Scientist: The target is a bacterial 5'-nucleotidase C-terminal domain-containing protein, and the starting design is a 64-residue minibinder.

Target: MKVFALSLLVMLMTFAFADDPEHGAFLPAQAAADVLKDYAGADGAFLGAGLIKKTYVADDLSTLLQYPTDELVIVKLNGAQIKQALERSLSLYPEANSSFLQLSGFDVVFAKVSNNGQHIVQVKCNGSDLDESKNYQIAMPSSLGRGGLGYFKIWDKAKITKTFSGVTVETVLKGKRYVETSPRWVASGS

Starting design: QEELEGLSESELEFYRKIVRKFEQGAPNFEEFEEKFQDFAEKNPDISDKDVDKFYNFLFNYLFN

Predicted complex (target, then binder):
């Protein structure tokens, strides 16, 4: 009872800002990323906080989108590049960060106190340890897929392997309902 | 925050130059991304963390 009530209280304190790494996952955007991943048939999906509105309608996940006309793309990244992106998501921790990534297909354990600027402790991709040399297919809105939100040092449009021509992220998310799942950013020792 | 305090004169001039560049228009998101990428490429001596701080500041200033 007390543990459940404390967990419920913590959930009420997270007013649903996708850019808040201290509170970790923003569950509606996490659900939206799941829809993008499944549509693309990808290994995972990234949805950056700067592409997500502060408000949304739970019955229509497309209402989360700041840039609904972005096309859906697949970016090819190896595990080292994925880890680099996850580290960049936390580079300003605990400050709000428009580059903070909301995840599908990845489960991340991170340290709140960095070790030489690095926060990532463990990354799993669909239940398996991230293989830094393996290539993964990552679904993204096209603006992020081109290296937007400051990711241009890790990837750019040259790493886009597929564009779903005429398929916008709005079209994919339209009418999709929020489905609660476990947070995919977890602080170590929690 | 700590990132604005204790800045060197060159870091302050860097902030001023970039803010003026982005204020001289209301760029759309795509134009902002291109300008910021060009800026970062032309200033390779700036640490990745400082680039990230400046990106986050500019993004919020212009779009939030």
């Amino acid at each position: 009872m007390k543990v459940f009530a404390l967990s419920l209280l913590v959930m009420l304190m997270t007013f649903a800002f996708a850019d808040d790494p201290e509170h970790g996952a923003f569950l509606p955007a996490q659900a939206a990323a799941d829809v993008l991943k499944d549509y693309a048939g990808a290994d995972g999906a990234f949805l950056g906080a700067g592409l997500i509105k502060k408000t949304y309608v739970a019955d229509d996940l497309s209402t989360l989108l700041q840039y609904p006309t972005d096309e859906l793309v697949i970016v090819k990244l190896n595990g080292a590049q994925i880890k680099q992106a996850l580290e960049r998501s936390l580079s300003l921790y605990p400050e709000a960060n428009s580059s903070f990534l909301q995840l599908s297909g990845f489960d991340v354990v991170f340290a709140k106190v960095s070790n030489n600027g690095q926060h990532i402790v463990q990354v799993k991709c669909n239940g398996s340890d991230l293989d830094e040399s393996k290539n993964y297919q990552i679904a993204m809105p096209s603006s992020l897929g081109r290296g937007g939100l400051g990711y241009f040092k890790i990837w750019d449009k040259a790493k886009i392997t597929k564009t779903f021509s005429g398929v916008t992220v709005e079209t994919v998310l339209k009418g999709k309902r929020y489905v609660e799942t476990s947070p995919r950013w977890v602080a170590s020792g929690s | 925050q700590e990132e604005l305090e204790g800045l060197s004169e060159s870091e302050l001039e860097f902030y001023r130059k970039i803010v003026r560049k982005f204020e001289q228009g209301a760029p759309n998101f795509e134009e902002f991304e291109e300008k910021f990428q060009d800026f970062a490429e032309k200033n390779p001596d700036i640490s990745d963390k400082d680039v990230d701080k400046f990106y986050n500041f500019l993004f919020n200033y212009l779009f939030n």

How does it sit?

Colleague: Mainly on its third and fourth helices. From helix 3, Phe29 rests against the target's Leu51, Tyr67, Ser143 and Leu149, while Phe36, Gln37 and Ala40 gather around its Phe152. From helix 4, Tyr55 and Phe59 lie against the target's Leu149, Asn56 hydrogen bonds to a loop, and two aspartates form salt bridges. Every structure and binding change here comes from a model's prediction for that variant, not from measurement.

Scientist: The first step changes the binder's asparagine 56 to glutamate. What happens?

Colleague: It is predicted to bind far worse. Asn56 packs against the target's Leu92 and hydrogen bonds to Ser98 and the Ala96 backbone. Glutamate is longer, charged and unable to donate hydrogen bonds, which may explain why the variant has no reliable placement.

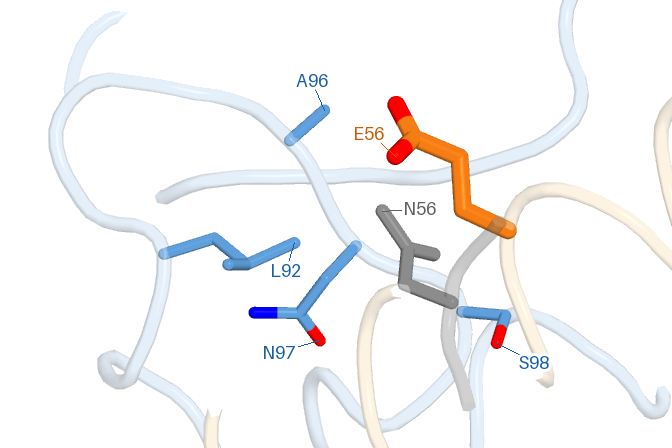
Asparagine 56 to glutamate near the target's Leu92, Ala96 and Ser98, with the old side chain gray, the new one orange and target residues blue. Throughout, dashed lines are the polar contacts of just the one model drawn; the text follows the consensus of the predictions, so the two can differ.

Scientist: What about phenylalanine 29 to asparagine, glutamate 33 to lysine and glutamine 37 to methionine together?

Colleague: This too is predicted to bind far worse, and its position is uncertain. The substitutions remove a hydrophobic ring, reverse a charge beside the target's Gly148 and alter a neighbor of its Phe152. Their effects can't be separated.

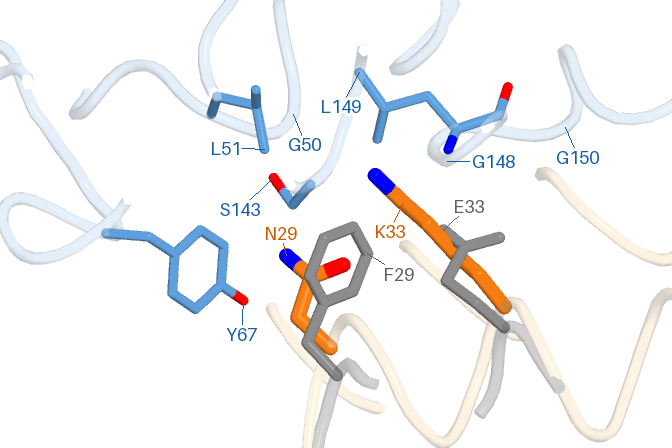
Phenylalanine 29 to asparagine and glutamate 33 to lysine near the target's Tyr67 and Leu149, with the variant overlaid on the earlier pose.

Scientist: And phenylalanine 36 to leucine?

Colleague: Predicted binding is much worse, with no dependable docking arrangement. Phe36 lies against the target's Phe152. Leucine is also hydrophobic, so the ring's size and flat shape probably matter.

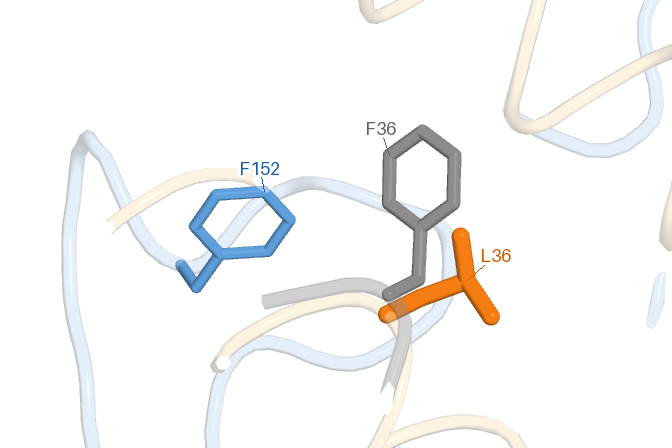
Phenylalanine 36 to leucine beside the target's Phe152.

Scientist: How does glutamate 33 to valine fare?

Colleague: It is expected to bind far worse. Glu33 touches the target's Gly148 and hydrogen bonds to its Leu149 backbone. Valine's side chain can't make that bond and is less suited to a helix. Either could explain why the model can't place the variant convincingly.

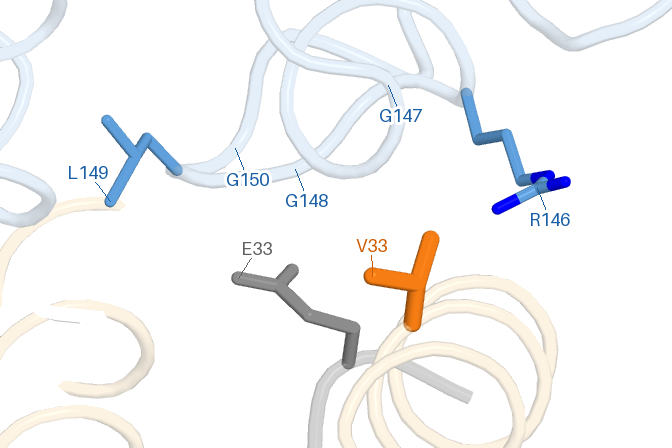
Glutamate 33 to valine beside the target's Gly148 and Leu149.

Scientist: Next is glutamate 30 to aspartate.

Colleague: Predicted binding stays about the same. Glu30 only grazes the target's Arg146, whereas Asp30 forms a salt bridge with it. Perhaps the pairing barely repays the water both charges must shed. The starting design remains the baseline.

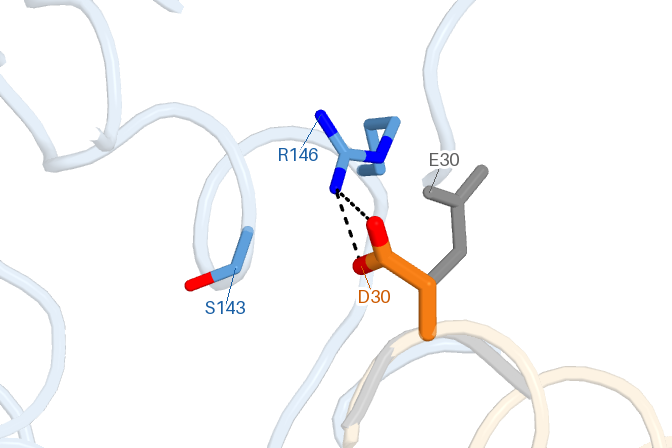
Glutamate 30 to aspartate near the target's Ser143 and Arg146, with the old binder overlaid on the new pose.

Scientist: What does phenylalanine 63 to tyrosine do?

Colleague: The variant is predicted to bind worse. Either ring just brushes the target's Tyr67, so the contacts don't explain the loss.

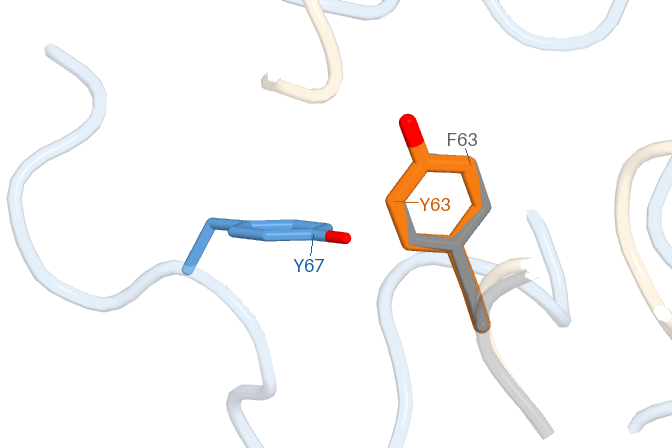
Phenylalanine 63 to tyrosine near the target's Tyr67.

Scientist: Suppose we combine glutamate 30 to glutamine, glutamate 33 to aspartate and glutamine 37 to arginine.

Colleague: That is predicted to bind better, and it becomes the baseline. The binder shifts, and Gln30 settles against the target's Arg146. Asp33 stays on the target's Gly148 but loses the backbone hydrogen bond. Arg37 keeps the contact with the target's Phe152 and reaches its Asp156 for a salt bridge. No single substitution can take the credit.

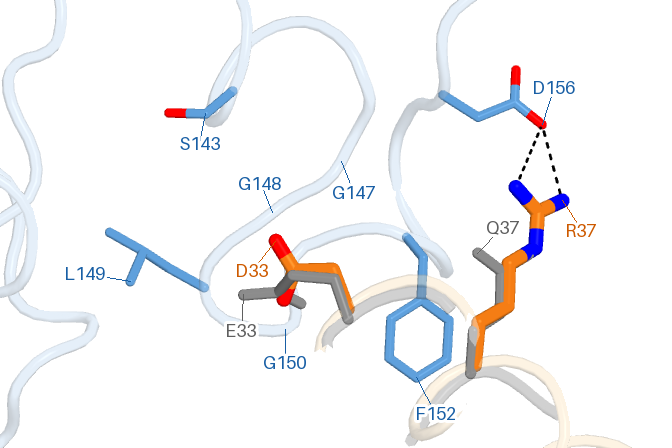
Glutamate 33 to aspartate and glutamine 37 to arginine near the target's Gly148, Phe152 and Asp156.

Scientist: From there, phenylalanine 36 to tyrosine?

Colleague: The prediction is for far worse binding. Tyrosine still meets the target's Phe152, but the binder moves. The added hydroxyl may be hard to accommodate. Taken with leucine, this suggests a site particular about both shape and polarity.

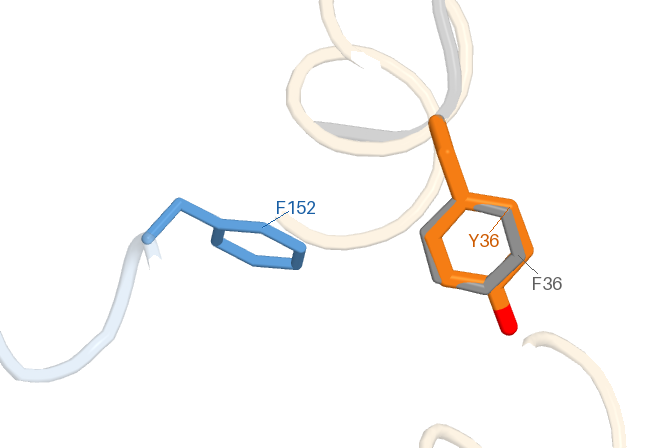
Phenylalanine 36 to tyrosine beside the target's Phe152, with the old binder overlaid on the new pose.

Scientist: What comes of phenylalanine 29 to leucine?

Colleague: It is predicted to bind better and is carried forward. Of the ring's partners on the target, Leu29 keeps only Tyr67, giving up Leu51, Ser143 and Leu149. However, the binder repositions, and its Asp33 gains a hydrogen bond to the target's Leu149 backbone. A smaller hydrophobic side chain may let the helix seat more comfortably.

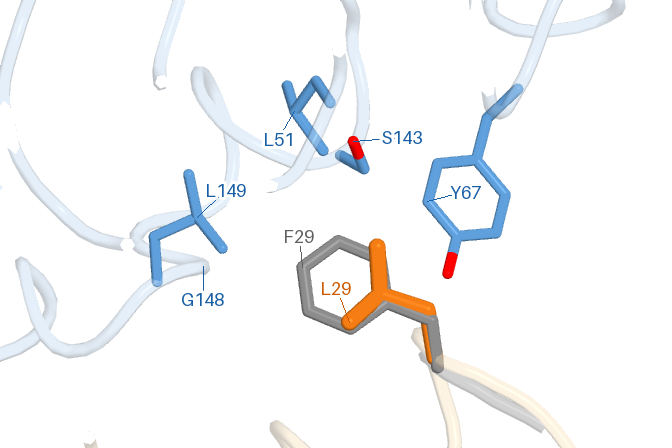
Phenylalanine 29 to leucine among the target's Leu51, Tyr67, Ser143 and Leu149.

Scientist: And phenylalanine 63 to glutamine?

Colleague: Against the new baseline, it is predicted to bind worse. Gln63 makes a hydrogen bond to the target's Tyr67, which the ring hardly reaches. Both replacements here add polarity, so a nonpolar side chain may be preferred, though the contacts don't show why.

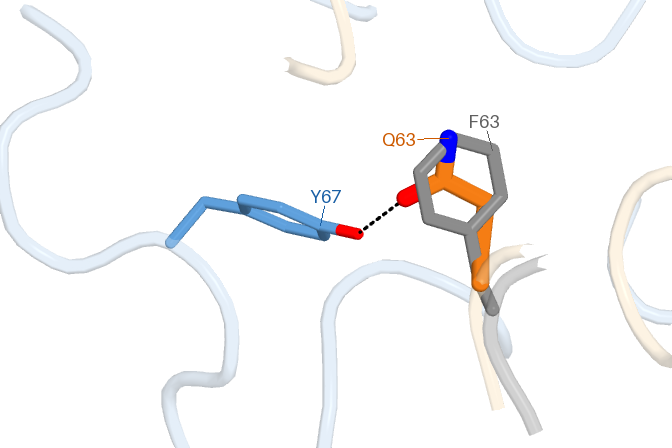
Phenylalanine 63 to glutamine near the target's Tyr67.

Scientist: Now take leucine 29 to tyrosine, aspartate 33 to glutamine and lysine 49 to isoleucine.

Colleague: Together they are predicted to bind far worse, leaving no trustworthy pose. Bulk returns beside the target's Tyr67, and the acid bonded to its Leu149 backbone disappears. Lys49 only skims the target's Ser91 and Leu92, but none of the substitutions can be blamed or cleared.

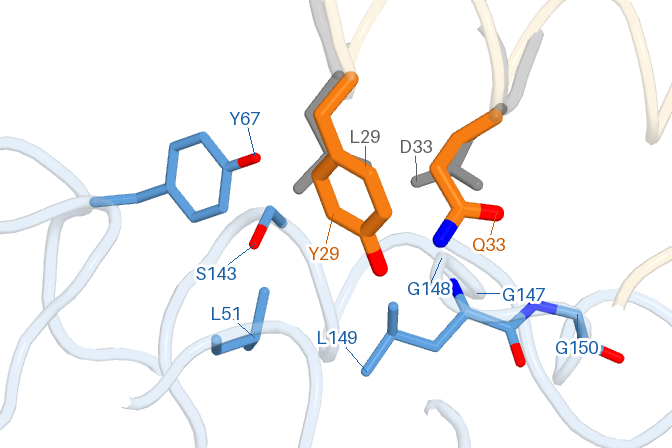
Leucine 29 to tyrosine and aspartate 33 to glutamine near the target's Tyr67 and Leu149, with the variant overlaid on the earlier pose.

Scientist: How does phenylalanine 36 to tyrosine do on this baseline?

Colleague: It is again predicted to bind worse, though less severely. The ring stays against the target's Phe152, while the binder's Lys53 loses contact with the target's Leu92. The hydroxyl seems unwelcome in both backgrounds.

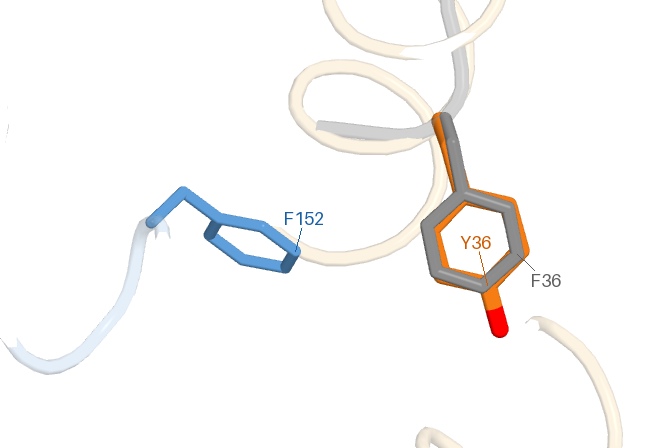
Phenylalanine 36 to tyrosine next to the target's Phe152.

Scientist: What about aspartate 52 to alanine?

Colleague: Predicted binding is essentially unchanged. Asp52 forms a salt bridge with the target's Arg88 and a hydrogen bond with its Ser91, and alanine has little contact with either. Those bonds apparently add little on balance. The baseline keeps aspartate.

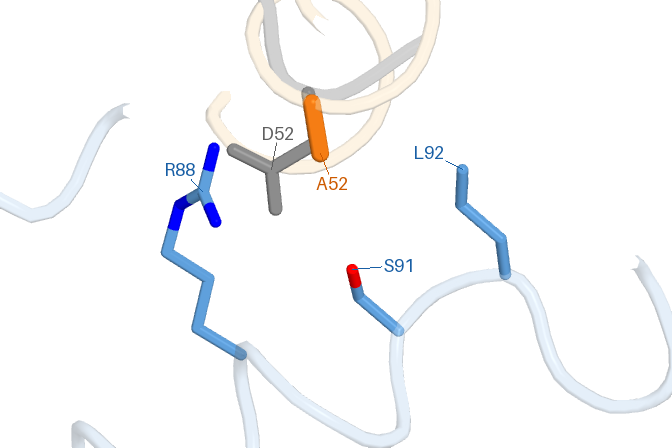
Aspartate 52 to alanine near the target's Arg88, Ser91 and Leu92.

Scientist: Then lysine 35 to aspartate?

Colleague: This one is predicted to bind better and becomes the baseline. Neither side chain has a consistent contact with the target, so the interface offers no direct explanation. The charge reversal might act through the binder's own structure or overall charge.

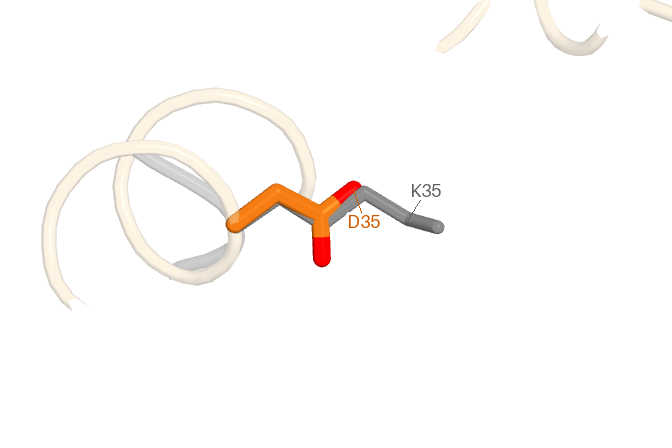
Lysine 35 to aspartate, with no target residue near enough to draw.

Scientist: The next step combines isoleucine 18 to glutamine, arginine 20 to glutamate and asparagine 56 to glutamate.

Colleague: Far worse binding is predicted. Positions 18 and 20, in helix 2, make no lasting target contact before or after. Glu56 still hydrogen bonds to the target's Ser98 but loses the bond to its Ala96. The binder shifts, parting its Arg37 from the target's Asp156 and loosening its Asp52 against the target's Arg88. Glu56 is a suspect, given the first step, but the others may contribute.

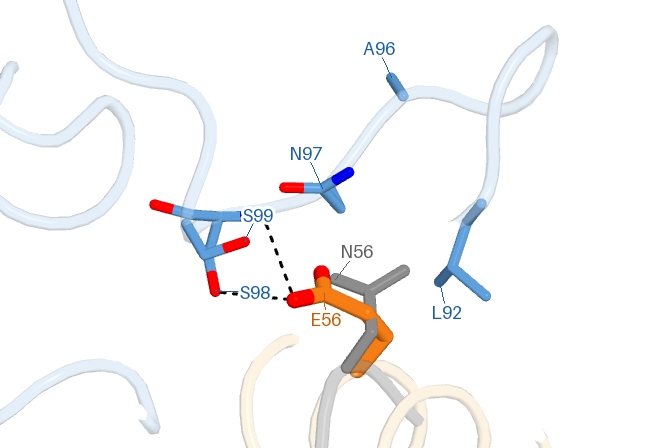
Asparagine 56 to glutamate among the target's Leu92, Ala96, Asn97 and Ser98.

Scientist: And asparagine 56 to glutamate alone, on this baseline?

Colleague: It is also predicted to bind far worse, so that substitution is enough by itself. Glu56 makes only glancing contact with the target's loop at Ala96 to Ser98. The displaced binder picks up contacts with the target's Arg88, Leu92 and Lys153, but loses its bonds to Arg146 and Asp156 there. The short amide seems to hold the helix in position.

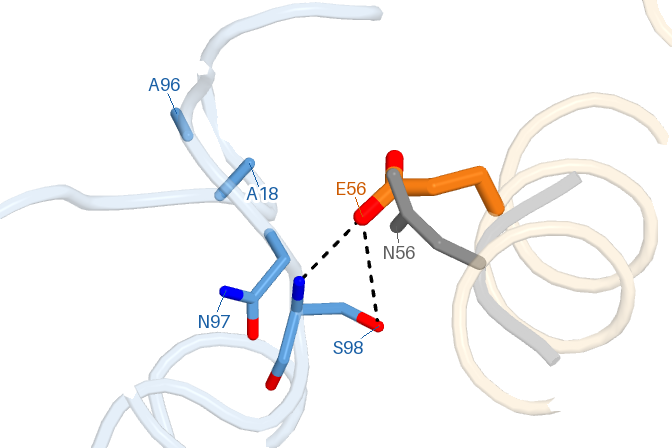
Asparagine 56 to glutamate near the target's Ala96, Asn97 and Ser98, with the old binder overlaid on the new pose.

Scientist: What happens with glutamine 30 to glutamate?

Colleague: The prediction hardly moves, and glutamine stays. In this baseline Gln30 hydrogen bonds to the target's Arg146, and glutamate turns that into a salt bridge. As with aspartate earlier, charge pairing here brings no evident gain.

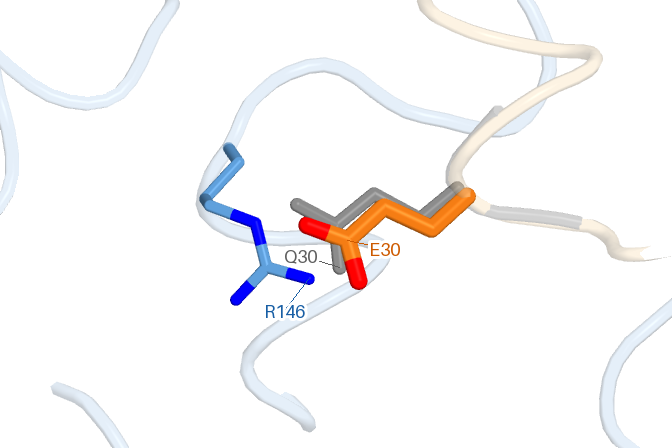
Glutamine 30 to glutamate beside the target's Arg146.

Scientist: And arginine 37 to glutamate?

Colleague: It is predicted to bind about as well, so the baseline stands. Glu37 loses the salt bridge to the target's Asp156 but still lies against its Phe152. That bridge looks dispensable here, which cautions against crediting it for the earlier combined gain.

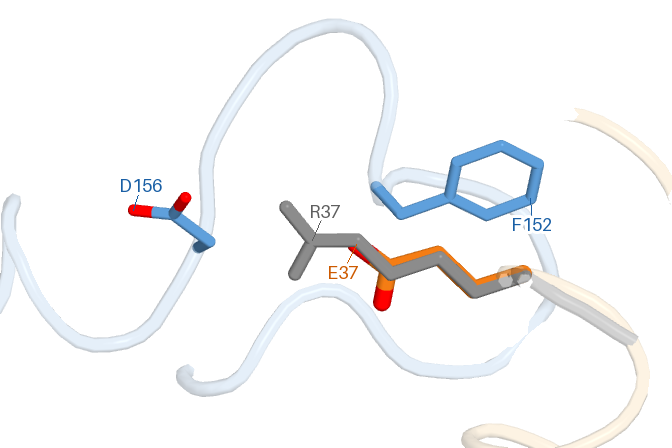
Arginine 37 to glutamate near the target's Phe152 and Asp156.

Scientist: Which design comes out best overall?

Colleague: The baseline carrying phenylalanine 29 to leucine, glutamate 30 to glutamine, glutamate 33 to aspartate, lysine 35 to aspartate and glutamine 37 to arginine. It is predicted to bind far better than the start, and its modelled interface is confident.

Final design: QEELEGLSESELEFYRKIVRKFEQGAPNLQEFDEDFRDFAEKNPDISDKDVDKFYNFLFNYLFN

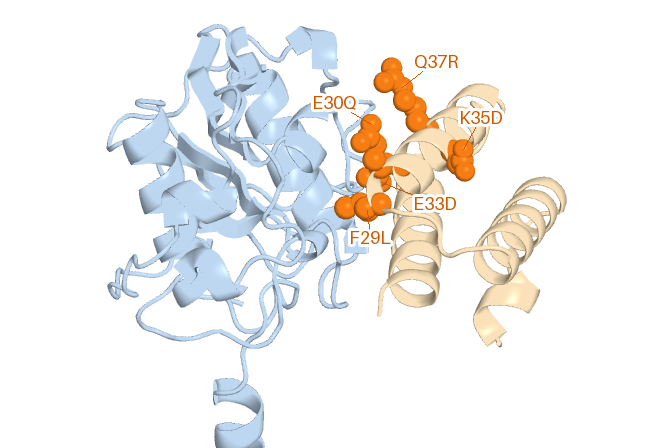
The whole final complex, with the target pale blue, the binder pale orange and side chains that differ from the start as orange spheres.

Scientist: So what does this target want from a binder?

Colleague: The predictions favor asparagine at binder position 56 for the target's loop around Ser98, and phenylalanine at 36 against its Phe152. They favor an acid at 33 that can reach the target's Leu149 backbone, and leucine over phenylalanine at 29 beside its Tyr67. The binder's Tyr55 and Phe59 also cover the target's Leu149, though neither is varied. Phe63 and Asp35 are preferred for unclear reasons.

Salt bridges from binder positions 30, 37 and 52 appear optional. The predictions argue against glutamate at 56, leucine or tyrosine at 36, valine at 33 and added polarity at 63. Overall, they favor a close fit to the target's loops over extra charge pairs.